Designing a nanobody against a bacterial WYL domain-containing protein

Target sequence: MQRQALPPDFEETRDTTAQDLESVPDINLDAVHMLERCMAEYHIAEVDYAEPDDRPATIRIRPAFIRTSKARNLVAWGFPVGADHWIDLRLDRIRDVRDTGEVFQPRW

Starting nanobody, numbered sequentially along its chain: QVQLVESGGGLVRTGGSLRLSCAASGSSTILLAAKWYRQAPGLQREWIATIFLNGDTKYASSVEGRFTGSRENEETVYLYLNNLEPEDTAVYYCEVLLLFSPGFYWGQGTQVTVSS

Predicted starting complex, target first:
Amino acid sequence: MQRQALPPDFEETRDTTAQDLESVPDINLDAVHMLERCMAEYHIAEVDYAEPDDRPATIRIRPAFIRTSKARNLVAWGFPVGADHWIDLRLDRIRDVRDTGEVFQPRW
Amino acid sequence: QVQLVESGGGLVRTGGSLRLSCAASGSSTILLAAKWYRQAPGLQREWIATIFLNGDTKYASSVEGRFTGSRENEETVYLYLNNLEPEDTAVYYCEVLLLFSPGFYWGQGTQVTVSS
């Protein structure tokens, strides 16, 4: 099993604190908590996401961790199902999260 | 960098109790989850408990009702082992996941020995 490299700019992004999560008014906290649960259990999450043009999408992802991006947005990093590269999802664009119960092995 | 220290093991008689602890140190060490495992000689490692960020807990059926996990703070969790039996003899390991970093960390383990 090969470990994947960390996401681009990992070392350059600001560390996130618990207070950052609690202070963002546009975040659906129930969805973020479900995503955190999926991260902890190594479960694939199904995420309803608003694309930048507000187009709805459903994304199946292997979620890994949360960070503050260079643009100062809170993002969740993970690997989409079927992909071998990192993506980030802005927490304020996450509309819903469902735990699929499917177990994955982390590649990080 | 993150360091993980497990402690609290020891020798105890059947029916006794122990408190295991798992503490992480380093920058940005908010535990997303702490997962307790144990491994007896010659057996496979067995998951026994998970303590989540919000304090929720899950247990394997083999220990439910006897073991209790709790979150002390963002970096430290405890596992209370009650009504111990000789079959609980094992090295107990804590695997931690961090909220703000990928990957997981293990300690060296702490030995629990339960005598008749």

Nothing here was tested at the bench; every structure and every effect on binding is a model's prediction.

1. Is I30L+L32I+F52D predicted to strengthen or weaken binding? It is predicted to weaken it greatly, and no reliable pose emerges. In the starting template, the binder's Ile30 rests on target Ala18, Leu32 on Glu36, Met39 and Ala40, and Phe52 on Arg37, Ala40 and Glu41. Aspartate at 52 swaps a broad ring for a negative charge near a target glutamate, a plausible but unisolated cause.

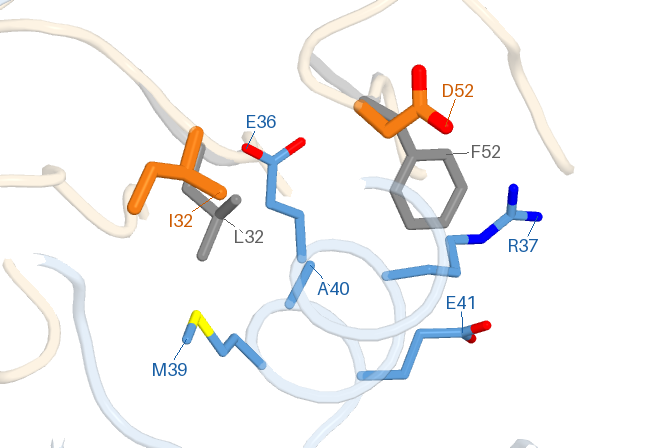
L32I and F52D laid onto the template's pose near target Glu36, Arg37, Ala40 and Glu41, with old side chains gray, new ones orange and target residues blue. These views use one predicted model apiece and draw its polar contacts as dashes; a bond that most other predictions lack is treated as absent in the text.

2. Does E95D+L99P+F100Y make the modelled association less stable? Yes, far less, with no dependable pose. In the template's CDR3, Glu95 only grazes target Tyr42, but Leu99 forms a backbone-to-backbone hydrogen bond with target Ile66, and the backbone of Phe100 bonds to target Arg67. Proline lacks an amide hydrogen and restricts the backbone, so it may disrupt this pairing with the target's strand.

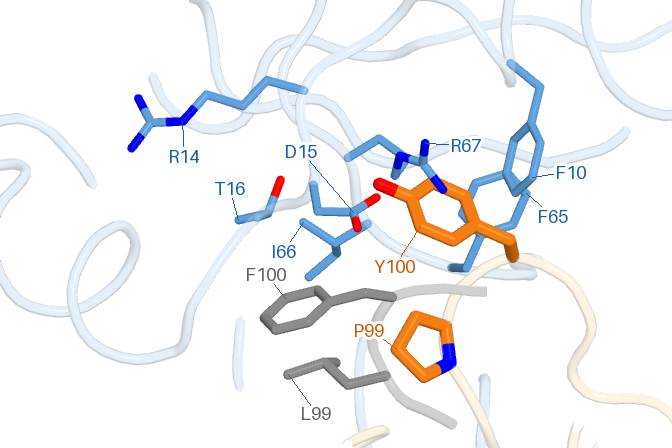
F100Y and L99P laid onto the template's pose near target Thr16, Phe65, Ile66 and Arg67.

3. How does A33T compare with the template in predicted affinity? It falls far short, and the model cannot place it with confidence. The binder's Ala33, in CDR1, barely reaches target Ala40. A branched side chain might crowd the interface in this arrangement, but that faint contact does not explain so large a loss.

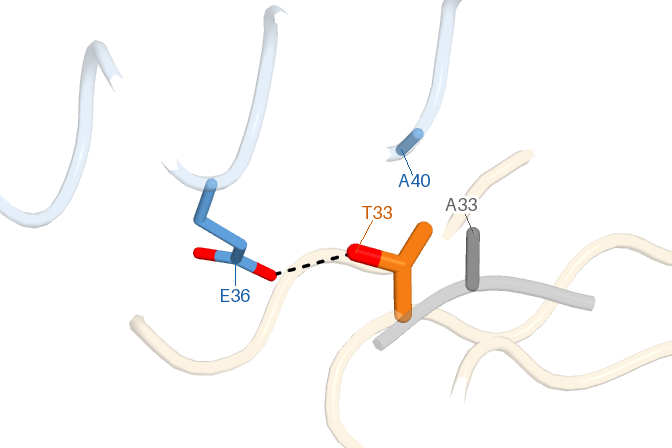
A33T beside target Glu36 and Ala40.

4. Is A33T+N54S+F100S expected to tighten or loosen binding? It is expected to tighten it, and becomes the template. The pose shifts. The binder's Thr33 now hydrogen-bonds to target Glu36 through both side chain and backbone, and rests on Ala40, while Ser54 brushes target His33. Ser100 gives up the ring's packing on target Thr17 and Leu21, but touches Asp15, bonds to the backbones of Thr16 and Ile66, and keeps the Arg67 link. The binder's Lys35 loses its bond to target Ala40. Since A33T alone fares badly, its partners may allow a pose that accommodates it.

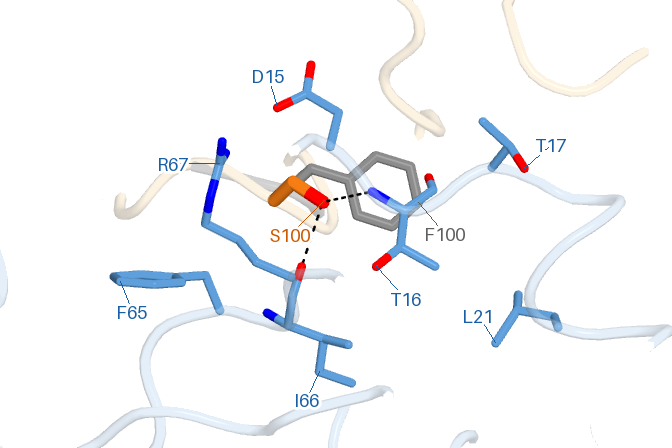
F100S among target Asp15, Thr16, Ile66 and Arg67.

5. Does L53F+S100G+F104R destabilize the predicted complex? Yes, severely. Without a hydroxyl, the binder's Gly100 loses the bonds to target Thr16 and Ile66, retaining only its backbone link to Arg67. Phe53 reaches target Leu21 but gives up leucine's contact with His33 and backbone bond to Glu36. Arg104 adds hydrogen bonds to target Ala40 and Tyr42, apparently too little compensation. The missing serine is a reasonable suspect, though it is not tested alone.

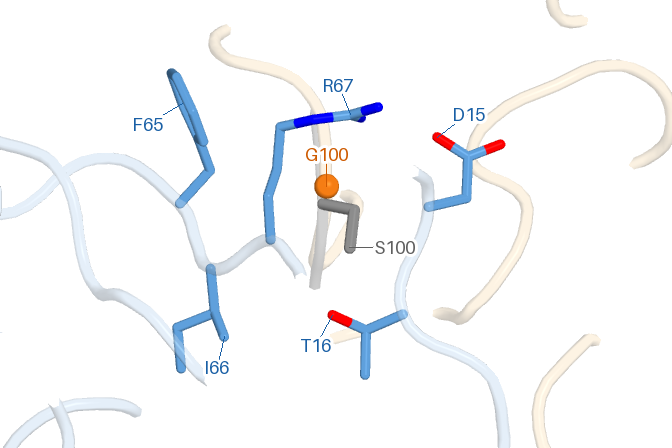
S100G near target Asp15, Thr16, Ile66 and Arg67.

6. Where does L53W stand against the template in computed affinity? It outperforms the template and replaces it. In CDR2, the binder's Leu53 packs on target His33 and bonds through its backbone to Glu36. Trp53 loses that bond but spans Leu21, His33 and Glu36, suggesting that this helical surface rewards a ring broader than phenylalanine's. The binder's Lys35 also regains its bond to the backbone of target Ala40, and Phe52 picks up Glu41.

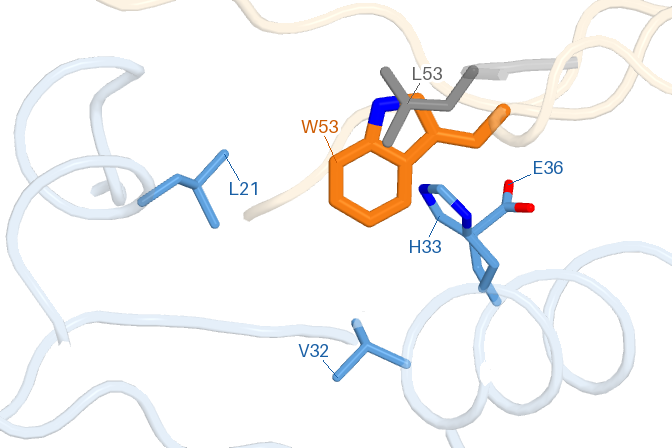
L53W against target Leu21, Val32, His33 and Glu36.

7. Is I30F+S100T+F104M predicted to strengthen or weaken binding? It is predicted to weaken it. The binder's Ile30 lies on target Thr17 and Ala18, whereas Phe30 finds no lasting contact. Met104 scarcely touches target Tyr42, where phenylalanine packs on both it and Ala40. Thr100 still has a hydroxyl yet loses serine's bonds to target Thr16 and Ile66, perhaps because its extra methyl spoils the geometry.

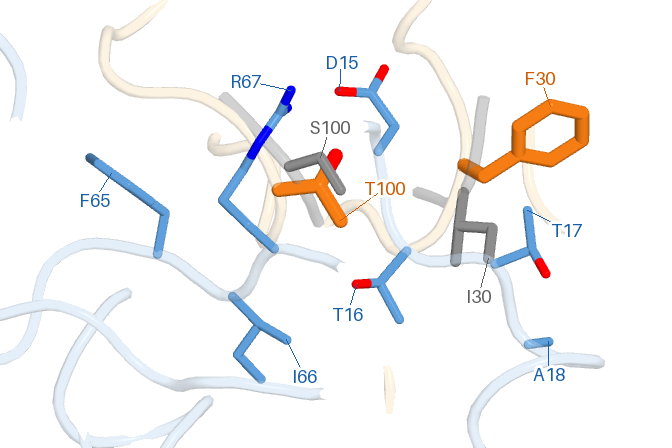
S100T and I30F near target Asp15, Thr16, Thr17, Ala18 and Ile66.

8. Does F104A make the modelled association less stable? No, stability is about the same, and the template is unchanged. The binder's Ala104 loses the ring's packing on target Ala40 and only skims Tyr42, so that packing appears dispensable. The binder's Thr33 also loses its hydrogen bonds to target Glu36, possibly offset by Leu32 settling on target Met39.

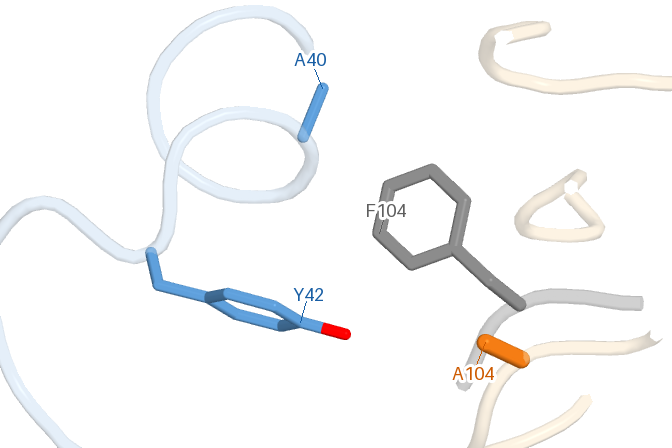
F104A beside target Ala40 and Tyr42.

9. How does L32F+L99F+F104V compare with the template in predicted affinity? It comes out ahead and becomes the template. The binder's Phe99 keeps leucine's contacts with target Thr16 and Ile66, including the backbone pairing, and extends to Leu21 and Glu36. Phe32 loses its hold on target Glu36, and Val104 barely meets Tyr42. Elsewhere, the binder's Leu31 replaces Ile30 against target Thr17, and Trp53 gains a backbone bond to Glu36 as Thr33 loses its own. Fuller packing at 99 is the likeliest benefit, although the substitutions are not separated.

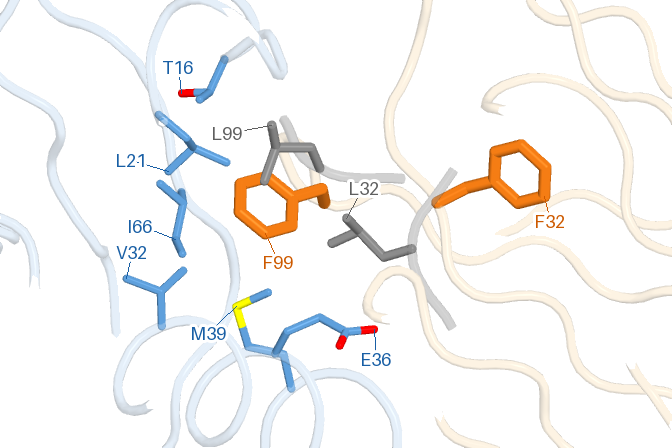
L99F and L32F near target Thr16, Leu21, Glu36, Met39 and Ile66.

10. Is L31V+D56S+S101G expected to tighten or loosen binding? It is expected to loosen it sharply. The binder's shorter Val31 no longer holds target Thr17, and Ser56 reduces a salt bridge with target Arg37 to a hydrogen bond. Gly101, like serine, makes only glancing contacts. The pose shifts, taking the binder's Phe52 off target Ala40 and Glu41, and Trp53 out of its packing on Glu36. The lost charge pair and poorer ring packing may both contribute.

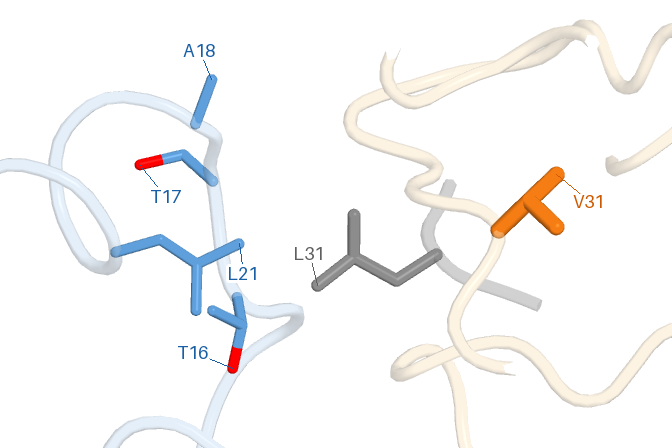
L31V near target Thr16, Thr17, Ala18 and Leu21.

11. Does K35R+F52A+D56A destabilize the predicted complex? Yes, drastically, leaving no trustworthy pose. In the template, the binder's Lys35 bonds to the backbone of target Ala40, Phe52 covers Glu36, Arg37, Ala40 and Glu41, and Asp56 pairs with Arg37. The alanines remove both a ring and a charge from the same helix face, which probably matters, while the arginine's effect cannot be disentangled.

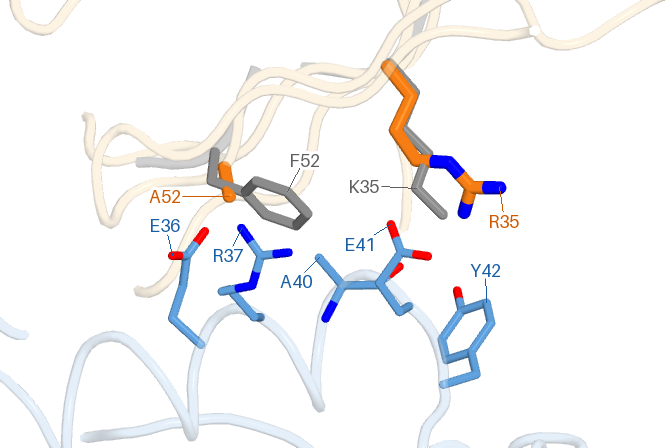
F52A and K35R laid onto the template's pose near target Glu36, Arg37, Ala40 and Glu41.

12. Where does F52G stand against the template in computed affinity? It falls far below, with no convincing pose. This lone substitution removes the binder's ring from target Glu36, Arg37, Ala40 and Glu41, directly supporting the importance of Phe52. The ring presumably covers the alanine and the nonpolar stems of its charged neighbors, though glycine may also loosen CDR2.

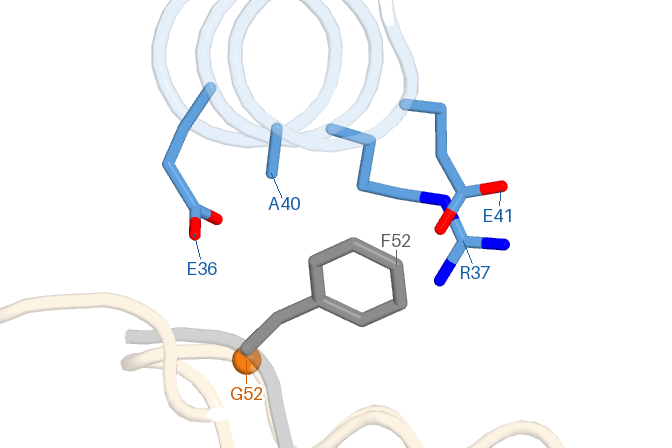
F52G laid onto the template's pose beside target Glu36, Arg37, Ala40 and Glu41.

13. Is F52L+F99L+S101N predicted to strengthen or weaken binding? It is predicted to weaken it. The binder's Leu52 keeps target Glu36 and Arg37 but misses Ala40 and Glu41. Leu99 holds target Ile66 but loses Thr16, Leu21 and Glu36. New hydrogen bonds from the binder's Asn101 to target Asp15, and from Ser54 to Glu36, do not make up the difference. Leucine seems only a partial stand-in for these rings.

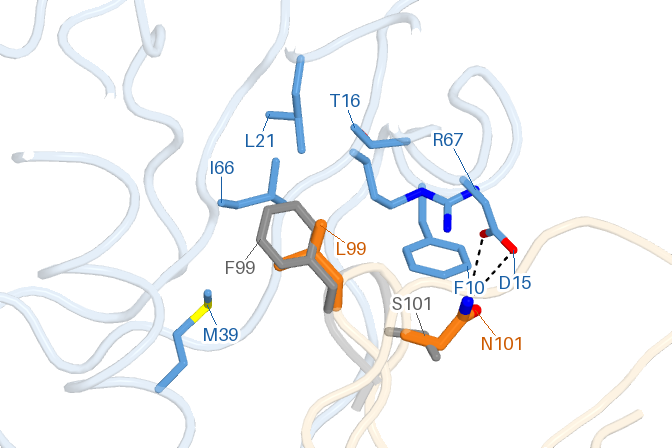
F99L and S101N near target Asp15, Thr16, Leu21 and Ile66.

14. Does K35L+T50N+P102T make the modelled association less stable? Yes, much less, and the placement becomes uncertain. Leucine cannot supply the hydrogen bond that the binder's Lys35 gives target Ala40. Threonine at 102 puts a polar group where proline nestles against target Leu6, Phe65 and Trp108. Either could be costly, whereas the binder's Thr50 hardly touches target Glu41.

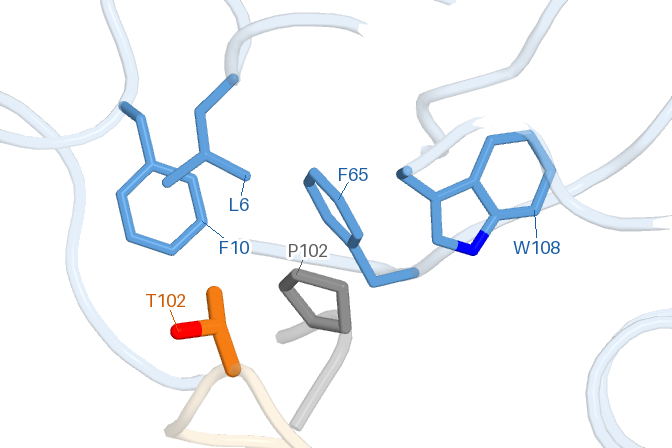
P102T laid onto the template's pose near target Leu6, Phe10, Phe65 and Trp108.

15. How does T33S+F99L+P102K compare with the template in predicted affinity? It trails by a wide margin. The binder's Ser33 keeps the hydrogen bond to target Glu36 but loses Ala40. Leu99 preserves the backbone pairing with target Ile66, yet packs only on Glu36. Lys102 reaches target Leu6 and Trp108 but not Phe65. Packing thins at each site, and a flexible, charged lysine probably suits that hydrophobic cluster poorly.

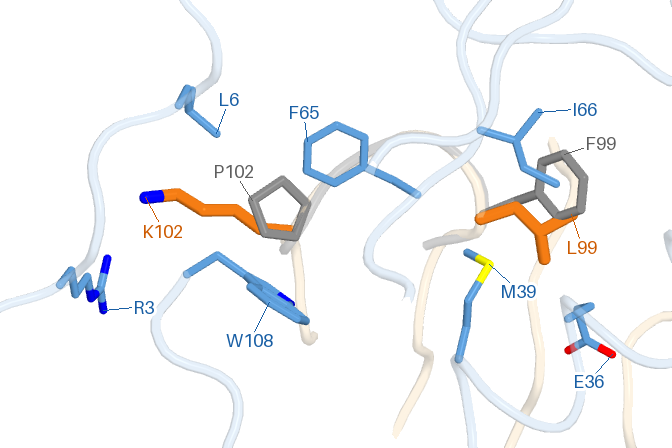
F99L and P102K near target Leu6, Glu36, Phe65, Ile66 and Trp108.

16. Is K58E+F99L+S100P expected to tighten or loosen binding? It is expected to loosen it greatly, with no credible pose. The binder's Lys58 forms a salt bridge with target Glu41, which glutamate would instead repel. Leu99 offers less packing surface, and Pro100 lacks both the hydroxyl and the amide hydrogen that serine brings to the site by target Thr16, Ile66 and Arg67. Any of these could contribute.

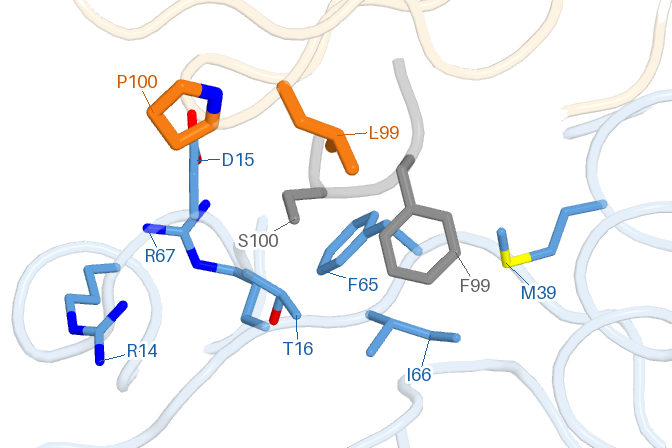
F99L and S100P laid onto the template's pose near target Asp15, Thr16, Ile66 and Arg67.

The best design is the template from step 9, carrying L32F+A33T+L53W+N54S+L99F+F100S+F104V. It is predicted to bind far better than the starting nanobody, with a confidently modelled interface.

Its sequence: QVQLVESGGGLVRTGGSLRLSCAASGSSTILFTAKWYRQAPGLQREWIATIFWSGDTKYASSVEGRFTGSRENEETVYLYLNNLEPEDTAVYYCEVLLFSSPGVYWGQGTQVTVSS

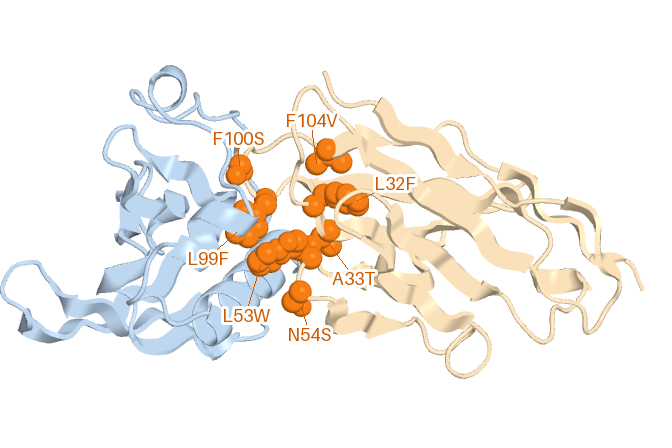
The whole final complex, with the target pale blue, the binder pale orange and side chains that differ from the start as orange spheres.

Against the target helix running from His33 to Glu41, the predictions favor broad aromatic side chains at binder positions 52 and 53. Phe52 and Trp53 have the clearest support, since each position is tested alone. Around them, the favored design pairs binder Asp56 with target Arg37 and Lys58 with Glu41, and bonds Lys35 to the backbone of Ala40. Binder Thr33 fits against target Glu36 and Ala40, but seemingly only with suitable accompanying substitutions.

Along the target strand from Phe65 to Arg67, the predictions favor a CDR3 backbone free to hydrogen-bond, with a phenyl ring at binder position 99 reaching target Leu21, a small serine at 100 bonding to the backbones of Thr16 and Ile66, and proline at 102 against Leu6, Phe65 and Trp108. Binder position 104 tolerates a small side chain.

The predictions disfavor shrinking binder Phe52 or Phe99, placing proline at 99 or 100, replacing Ser100, putting polar residues at 102, and removing or reversing the charges at 35, 56 and 58. Apart from the warning about Phe52, these rest on combined substitutions and are correspondingly less certain.